# A minibinder for a glyoxalase-like protein

The target is a glyoxalase-like domain-containing protein from *Haloactinopolyspora alba*, and the binder has 64 residues. All structures and binding changes described here are computed predictions, not measurements.

Target sequence: MTVMPPVVEIAMACADAPSLAAFWTQALGYVDHSPTQGPGRGFAWLMDPNGVGPHLALIEVPEPKTAKNRMHLDLNVAGDGSPDEQWQRIRDEVDRLSAFGASVLAEFDHDHVTMADPEGNEFDVC

Starting design: EREEYLLFAEVERDDDGNETERRLYHEIEEDDGTTTAFLMTYVFDPELGRWYIESLKIIRYTVQ

Backbone model:
């Protein structure tokens, strides 16, 4: 083998990295593994404790979000089962994430729900 | 138990002595022998009065 595919990591710009990290750790089941020392964090680094998913970096930037993001995460939670069982898992996850500060943007019956994180970043629950 | 070390810090200044850039190197050592190293460069935005990350490099390794 002469070339290996690169390891993929994800970075998202944000306004308040510690606050947004509190949401995404709950959404992904990740842990916040950021340093705690220094001149104010300015970022967060979130890790899958199982070592499977890509790391997520949240990086504070001065620019505000002004438009729909052109990239988003899909959270696959439907699992196996009937369409009604899958939809119930989606709805349960939407309720859970709403309690952590996400909001519903659009609902597509028995298919997925589009949500916004606390900073307005769009993602799907499907 | 997690152990955190700030191993290196550099500061750049303008002609008036105001800090304009900071470069930090942290290591976090984990119980399983994994180390996560953070190399961070911050720049000061004088208009906003805040520090922002200009670059961030993260390396994970096991010593030995």

The starting binder lays four strands against the target. The first two follow the target loop from His33 to Pro39, where binder Glu4 hydrogen-bonds to Thr36 and Gln37. The other two cover target Phe43 and Trp45, and the fourth extends to Glu60 and Pro62. Each variant is compared with the reference, the best design up to that point.

## 1. Position 36

Owing to the substitution of threonine 36 to asparagine, the modelled complex weakens. On the binder's third strand, threonine hydrogen-bonds to target His33 and rests against Trp45. Asparagine only grazes target His33 and Met47, so the lost bond and packing plausibly explain the decline. The starting design remains the reference.

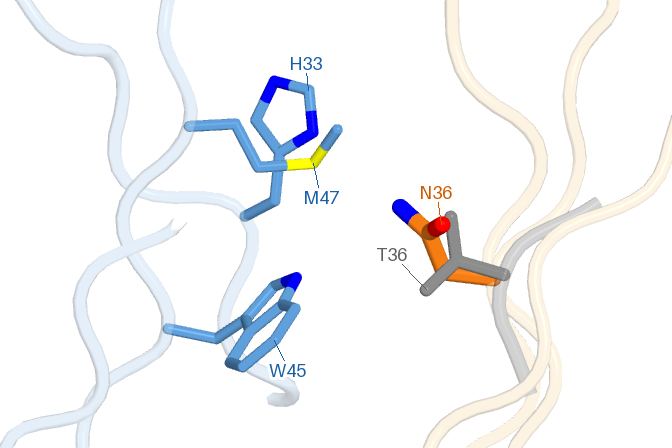
Threonine 36 to asparagine near target His33, Trp45 and Met47, with the old side chain gray, the new one orange and target residues blue. Each close-up shows one of several predicted models, with close polar atoms joined by dashes; the discussion ignores those that don't recur across predictions.

## 2. Positions 36 and 42

Versus the reference, the variant combining threonine 36 to asparagine with tyrosine 42 to tryptophan is probably the stronger binder. Tyrosine, also on the third strand, meets target Pro39 and Arg41. Tryptophan gives up a hydrogen bond to the Arg41 backbone but spreads across target Pro39, Gly40, Gly42 and Phe43. Glycines leave the backbone exposed, which suits a broad, flat ring. Since asparagine alone was unfavorable, tryptophan is the likely source of the gain. Both substitutions are carried forward.

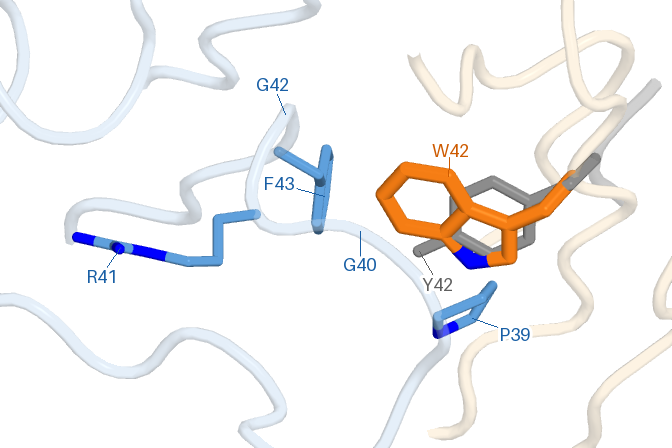
Tyrosine 42 to tryptophan beside the target segment from Pro39 to Phe43.

## 3. Positions 1 and 7

Glutamate 1 to histidine with leucine 7 to isoleucine gives no change in predicted affinity. Neither position, one at the binder's tip and one in its first strand, steadily touches the target before or after. The reference stands.

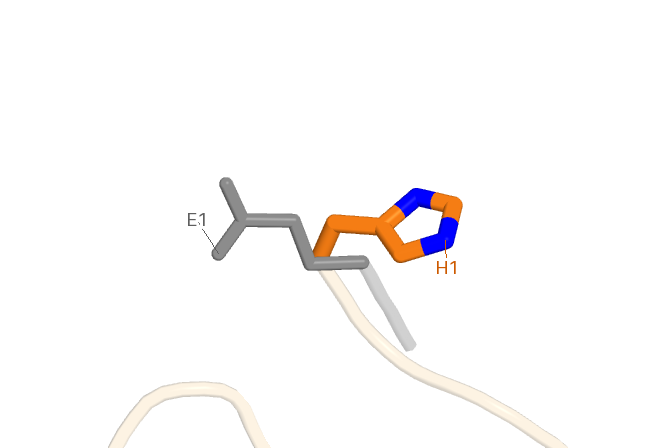
Glutamate 1 to histidine, with no target residue near enough to draw.

## 4. Position 58

Isoleucine 58 to methionine is predicted to leave binding unchanged. Both hydrophobic side chains reach from the fourth strand to target Trp45, and the extra length apparently adds nothing. Isoleucine stays.

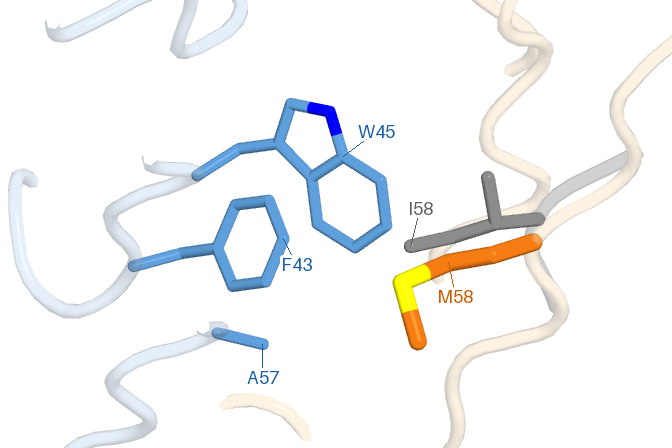
Isoleucine 58 to methionine near target Phe43, Trp45 and Ala57.

## 5. Positions 22 and 28

With arginine 22 to tyrosine and isoleucine 28 to arginine, both on the second strand, the modelled complex holds as before. Tyrosine preserves the contact with target Pro39. Arg28 trades target Pro35 for His33 and a hydrogen bond to the Ser34 backbone, while binder Arg2 and His26 lose hydrogen bonds to the same loop. These changes may cancel, and neither substitution is kept.

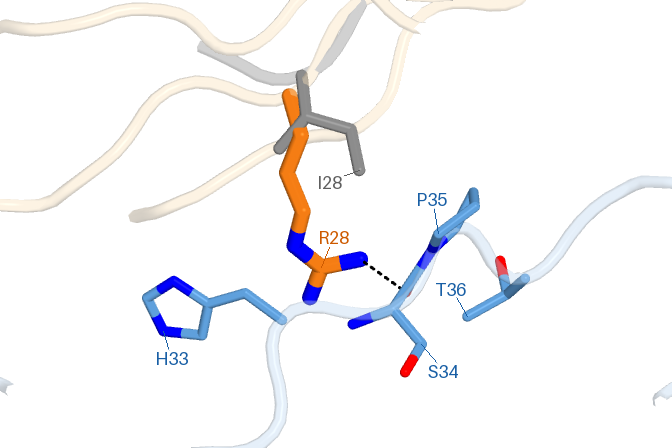
Isoleucine 28 to arginine beside target His33, Ser34, Pro35 and Thr36.

## 6. Position 56

The leucine 56 to arginine variant is probably as good a binder as the reference. This fourth-strand position lies against target Phe43 either way, and arginine's hydrocarbon stem may stand in for leucine. Leucine is retained.

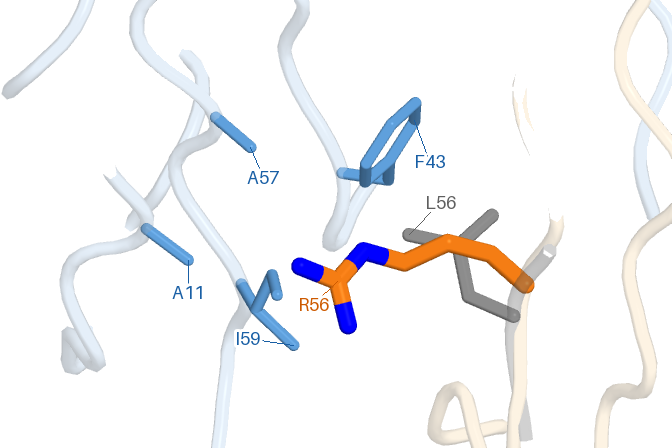
Leucine 56 to arginine near target Ala11, Phe43, Ala57 and Ile59.

## 7. Positions 2 and 50

Arginine 2 to leucine with arginine 50 to lysine brings a gain in predicted affinity. Near the binder's N-terminus, leucine still touches target His33 but cannot make arginine's hydrogen bonds to the backbone of His33 and Ser34. On the fourth strand, lysine maintains the salt bridge to target Glu60. Binder Glu4 gains contact with target Gln37, but the contacts do not clearly explain the improvement, and neither substitution can be credited alone. Both enter the reference.

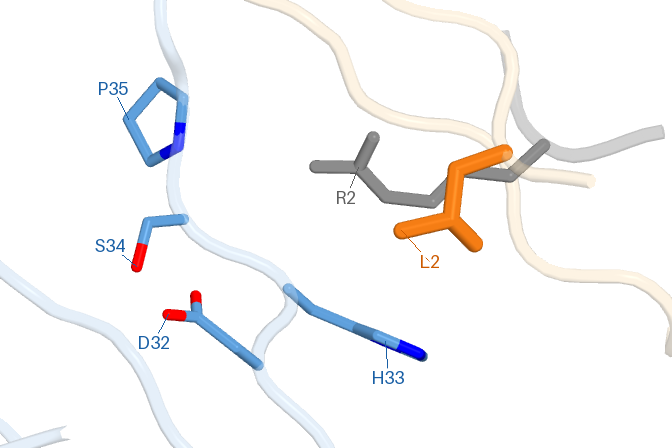
Arginine 2 to leucine beside target Asp32, His33, Ser34 and Pro35.

## 8. Position 26

Histidine 26 to valine is predicted to strengthen binding. Histidine, on the second strand, touches target Pro35 and hydrogen-bonds to the Gln37 backbone. Valine gives up that bond but stays against Gln37, while binder Met40 shifts from target Phe43 to Pro35. A compact, branched residue suits a strand and may let the target loop settle better. Valine is carried forward.

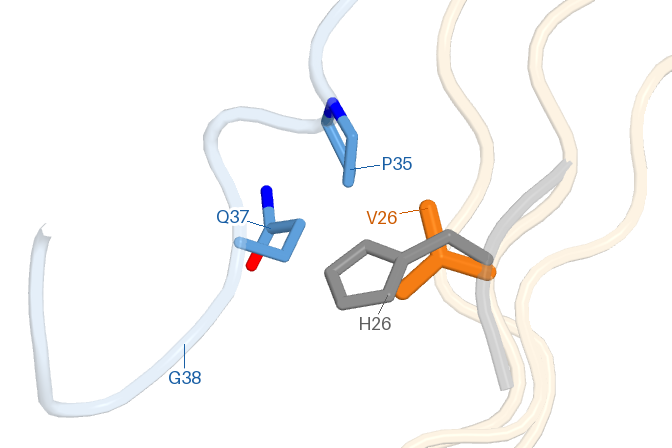
Histidine 26 to valine near target Pro35, Gln37 and Gly38.

## 9. Positions 26 and 36

Owing to valine 26 to alanine and asparagine 36 to glutamine together, the modelled complex weakens greatly. Alanine no longer holds target Gln37, probably because it is too short. Glutamine reaches target His55, where asparagine only brushed Trp45 and Met47, and binder Glu30 loses its packing against target His33. Either substitution could be responsible, and both are discarded.

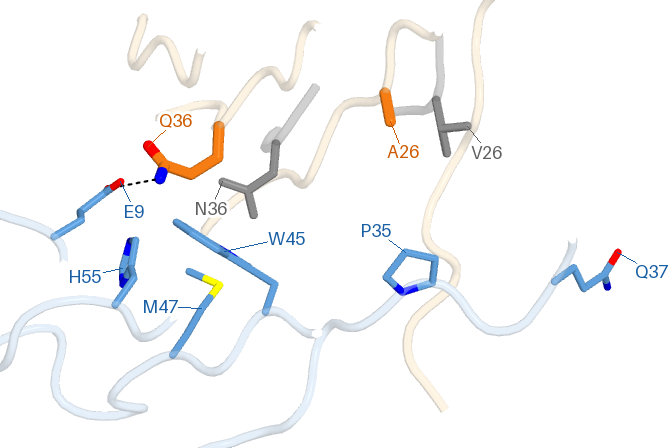
Asparagine 36 to glutamine and valine 26 to alanine, with target Glu9, Pro35, Gln37, Trp45, Met47 and His55.

## 10. Position 53

Against the reference, the isoleucine 53 to leucine variant is expected to bind equally well. Both isomers fit from the fourth strand against target Phe43 and Ile59, a hydrophobic patch that seems indifferent to their branching. Isoleucine remains.

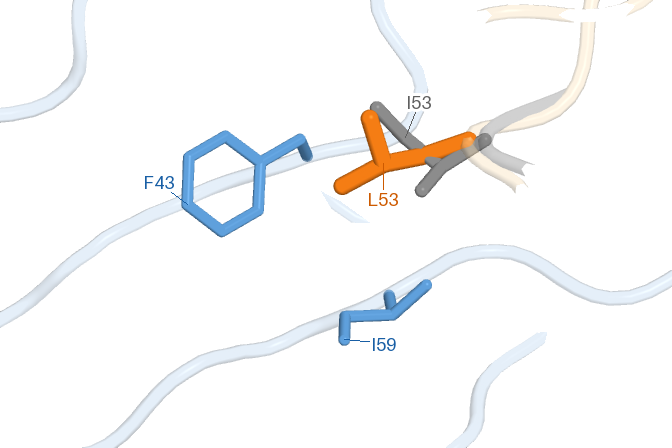
Isoleucine 53 to leucine against target Phe43 and Ile59.

## 11. Position 56

Leucine 56 to isoleucine produces no change in computed affinity. The contact with target Phe43 persists, as it did with arginine, and the reference is unchanged.

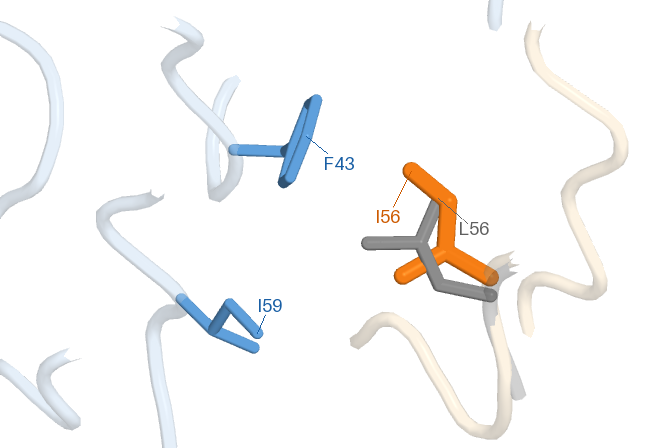
Leucine 56 to isoleucine near target Phe43 and Ile59.

## 12. Position 38

Phenylalanine 38 to leucine is predicted to weaken binding. Either residue projects from the third strand among target Pro35, Phe43 and Trp45, but an aromatic ring probably fills this ring-lined space better. Neighboring binder residues pick up contacts with target Phe43 and Trp45, while binder Glu30 loses its hydrogen bond to target His33. Phenylalanine stays.

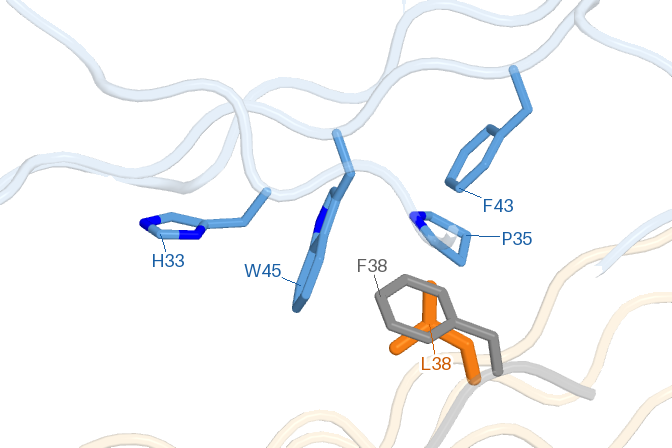
Phenylalanine 38 to leucine among target His33, Pro35, Phe43 and Trp45.

## 13. Position 58

With isoleucine 58 to valine, the modelled complex strengthens. Valine keeps the contact with target Trp45, and binder Met40 regains target Phe43. That recovery also occurred in variants 10 and 12 without benefit, so it is not a sufficient explanation. Since the longer methionine offered nothing, a shorter side chain may simply seat better here. Valine joins the reference.

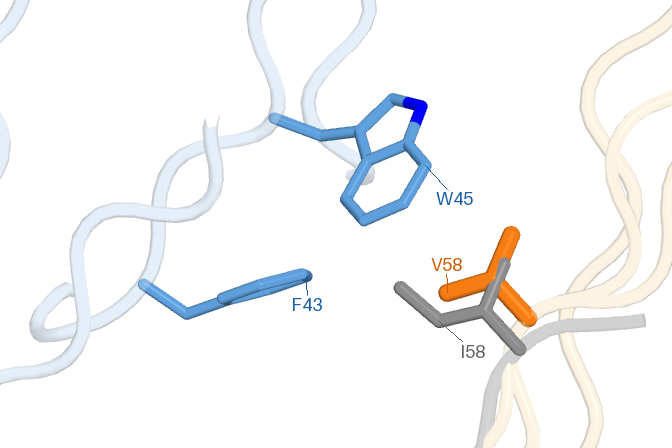
Isoleucine 58 to valine near target Phe43 and Trp45.

## 14. Position 56

The leucine 56 to valine variant probably binds as well as the reference. Valine still reaches target Phe43, although binder Met40 loses touch with that ring. The position again appears permissive, and leucine is kept.

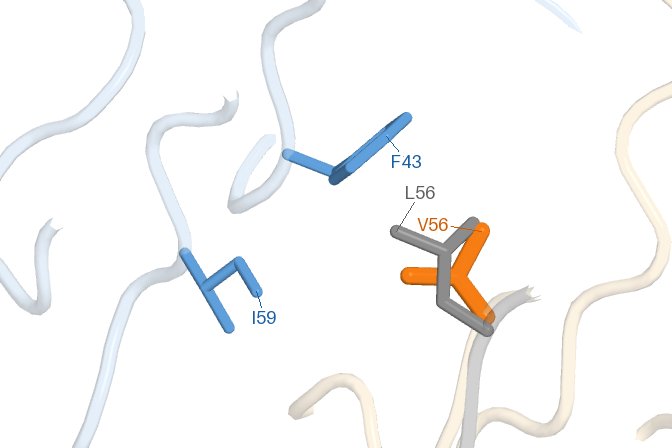
Leucine 56 to valine near target Phe43 and Ile59.

## 15. Position 22

Arginine 22 to valine causes a large loss in predicted affinity. Arginine lies against target Pro39, whereas the valine variant cannot be placed on the target with confidence, so its contacts are unknown. The earlier tolerance of tyrosine suggests that the position needs reach more than charge. Arginine is retained.

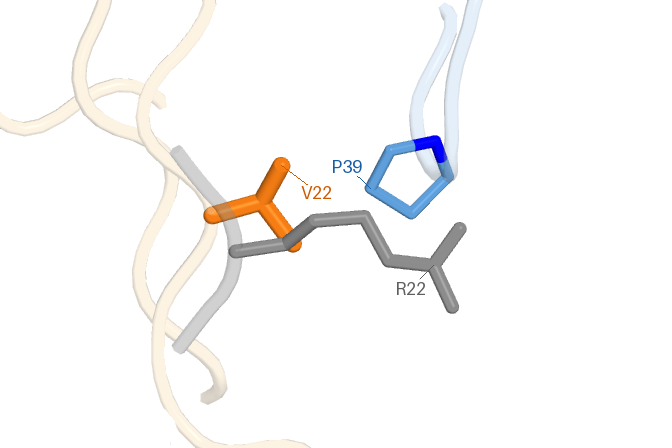
Arginine 22 to valine near target Pro39.

## 16. Positions 22 and 60

Arginine 22 to phenylalanine with arginine 60 to valine is predicted to weaken binding sharply. Phenylalanine still meets target Pro39. At the end of the fourth strand, valine loses arginine's contact with target Met47 and only skims Trp45 and His55. Binder Lys50 also loses its salt bridge to target Glu60, and binder Val26 and Met40 lose contacts, suggesting a wider shift. The cause cannot be assigned to either substitution, and neither is kept.

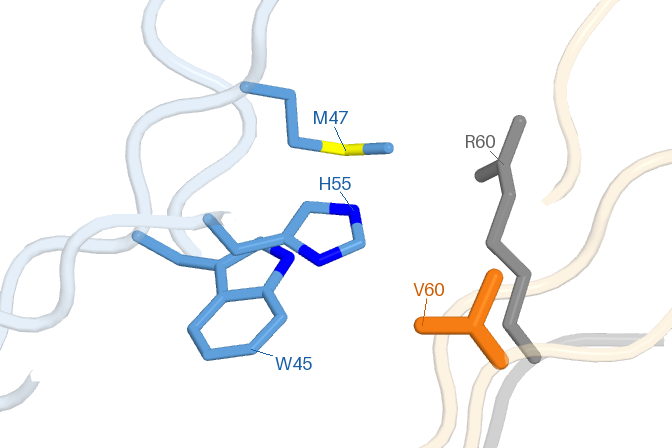
Arginine 60 to valine near target Trp45, Met47 and His55.

## 17. Position 5

After tyrosine 5 to threonine, the modelled complex is about as stable as before. This first-strand position has no lasting target contact with either side chain. The reference stands.

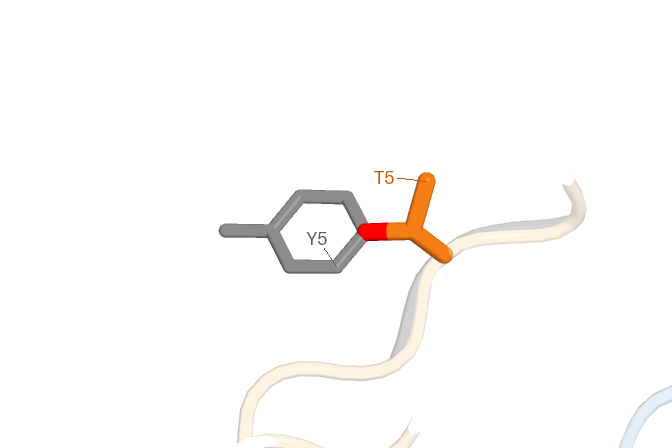
Tyrosine 5 to threonine, with no target residue near enough to draw.

## 18. Positions 6 and 42

Versus the reference, the variant with leucine 6 to threonine and tryptophan 42 to asparagine is probably a much weaker binder. On the first strand, threonine replaces leucine's packing against target Gln37 with a hydrogen bond, and binder Val26 loses that same partner. Asparagine merely brushes target Gly40, leaving uncovered the surface that tryptophan spanned. Losing the ring is a plausible cause, consistent with variant 2, though the two substitutions are not separated. Both are dropped.

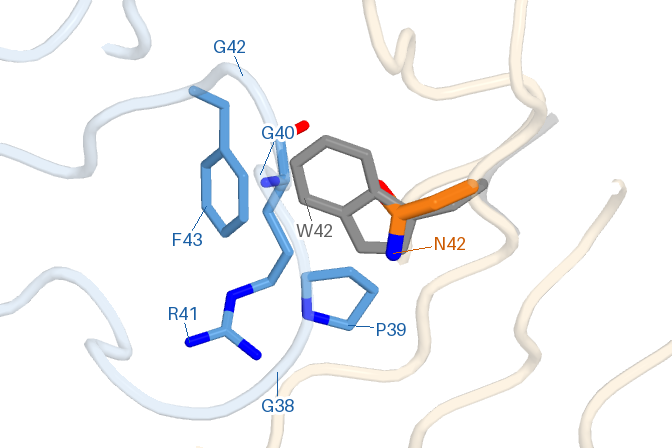
Tryptophan 42 to asparagine beside the target segment from Gly38 to Phe43.

## The resulting design

The best design overall is variant 13, which carries Leu2, Val26, Asn36, Trp42, Lys50 and Val58. It is predicted to bind far better than the starting design, with a confidently modelled interface.

Final design: ELEEYLLFAEVERDDDGNETERRLYVEIEEDDGTTNAFLMTWVFDPELGKWYIESLKVIRYTVQ

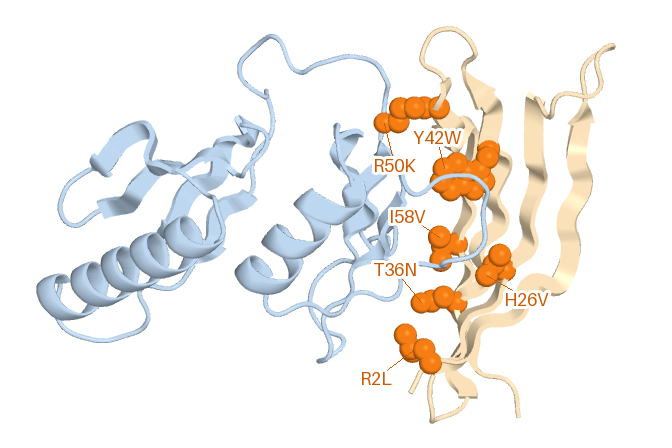
The final complex, with the target pale blue, the binder pale orange and side chains that differ from the start as orange spheres.

## What the target wants

The predictions favor aromatic coverage from the binder's third strand: Phe38 among target Pro35, Phe43 and Trp45, and Trp42 over the glycine-rich loop around target Pro39. They favor compact valines at binder position 26, against target Gln37, and at 58, against target Trp45. Binder position 22 appears to need a long side chain that reaches target Pro39.

Polar contacts from binder Glu4 to target Thr36 and Gln37, binder Glu30 to target His33, and binder Lys50 to target Glu60 persist in the best design, though none was tested by direct removal. Binder position 53 accepts isoleucine or leucine, and 56 accepts every replacement tried. Asn36 comes along with Trp42 and shows no benefit of its own.

The predictions argue against valine at binder position 22 and leucine at 38. Ala26, Asn42 and Val60 also warrant caution, although each fared badly only as part of a pair.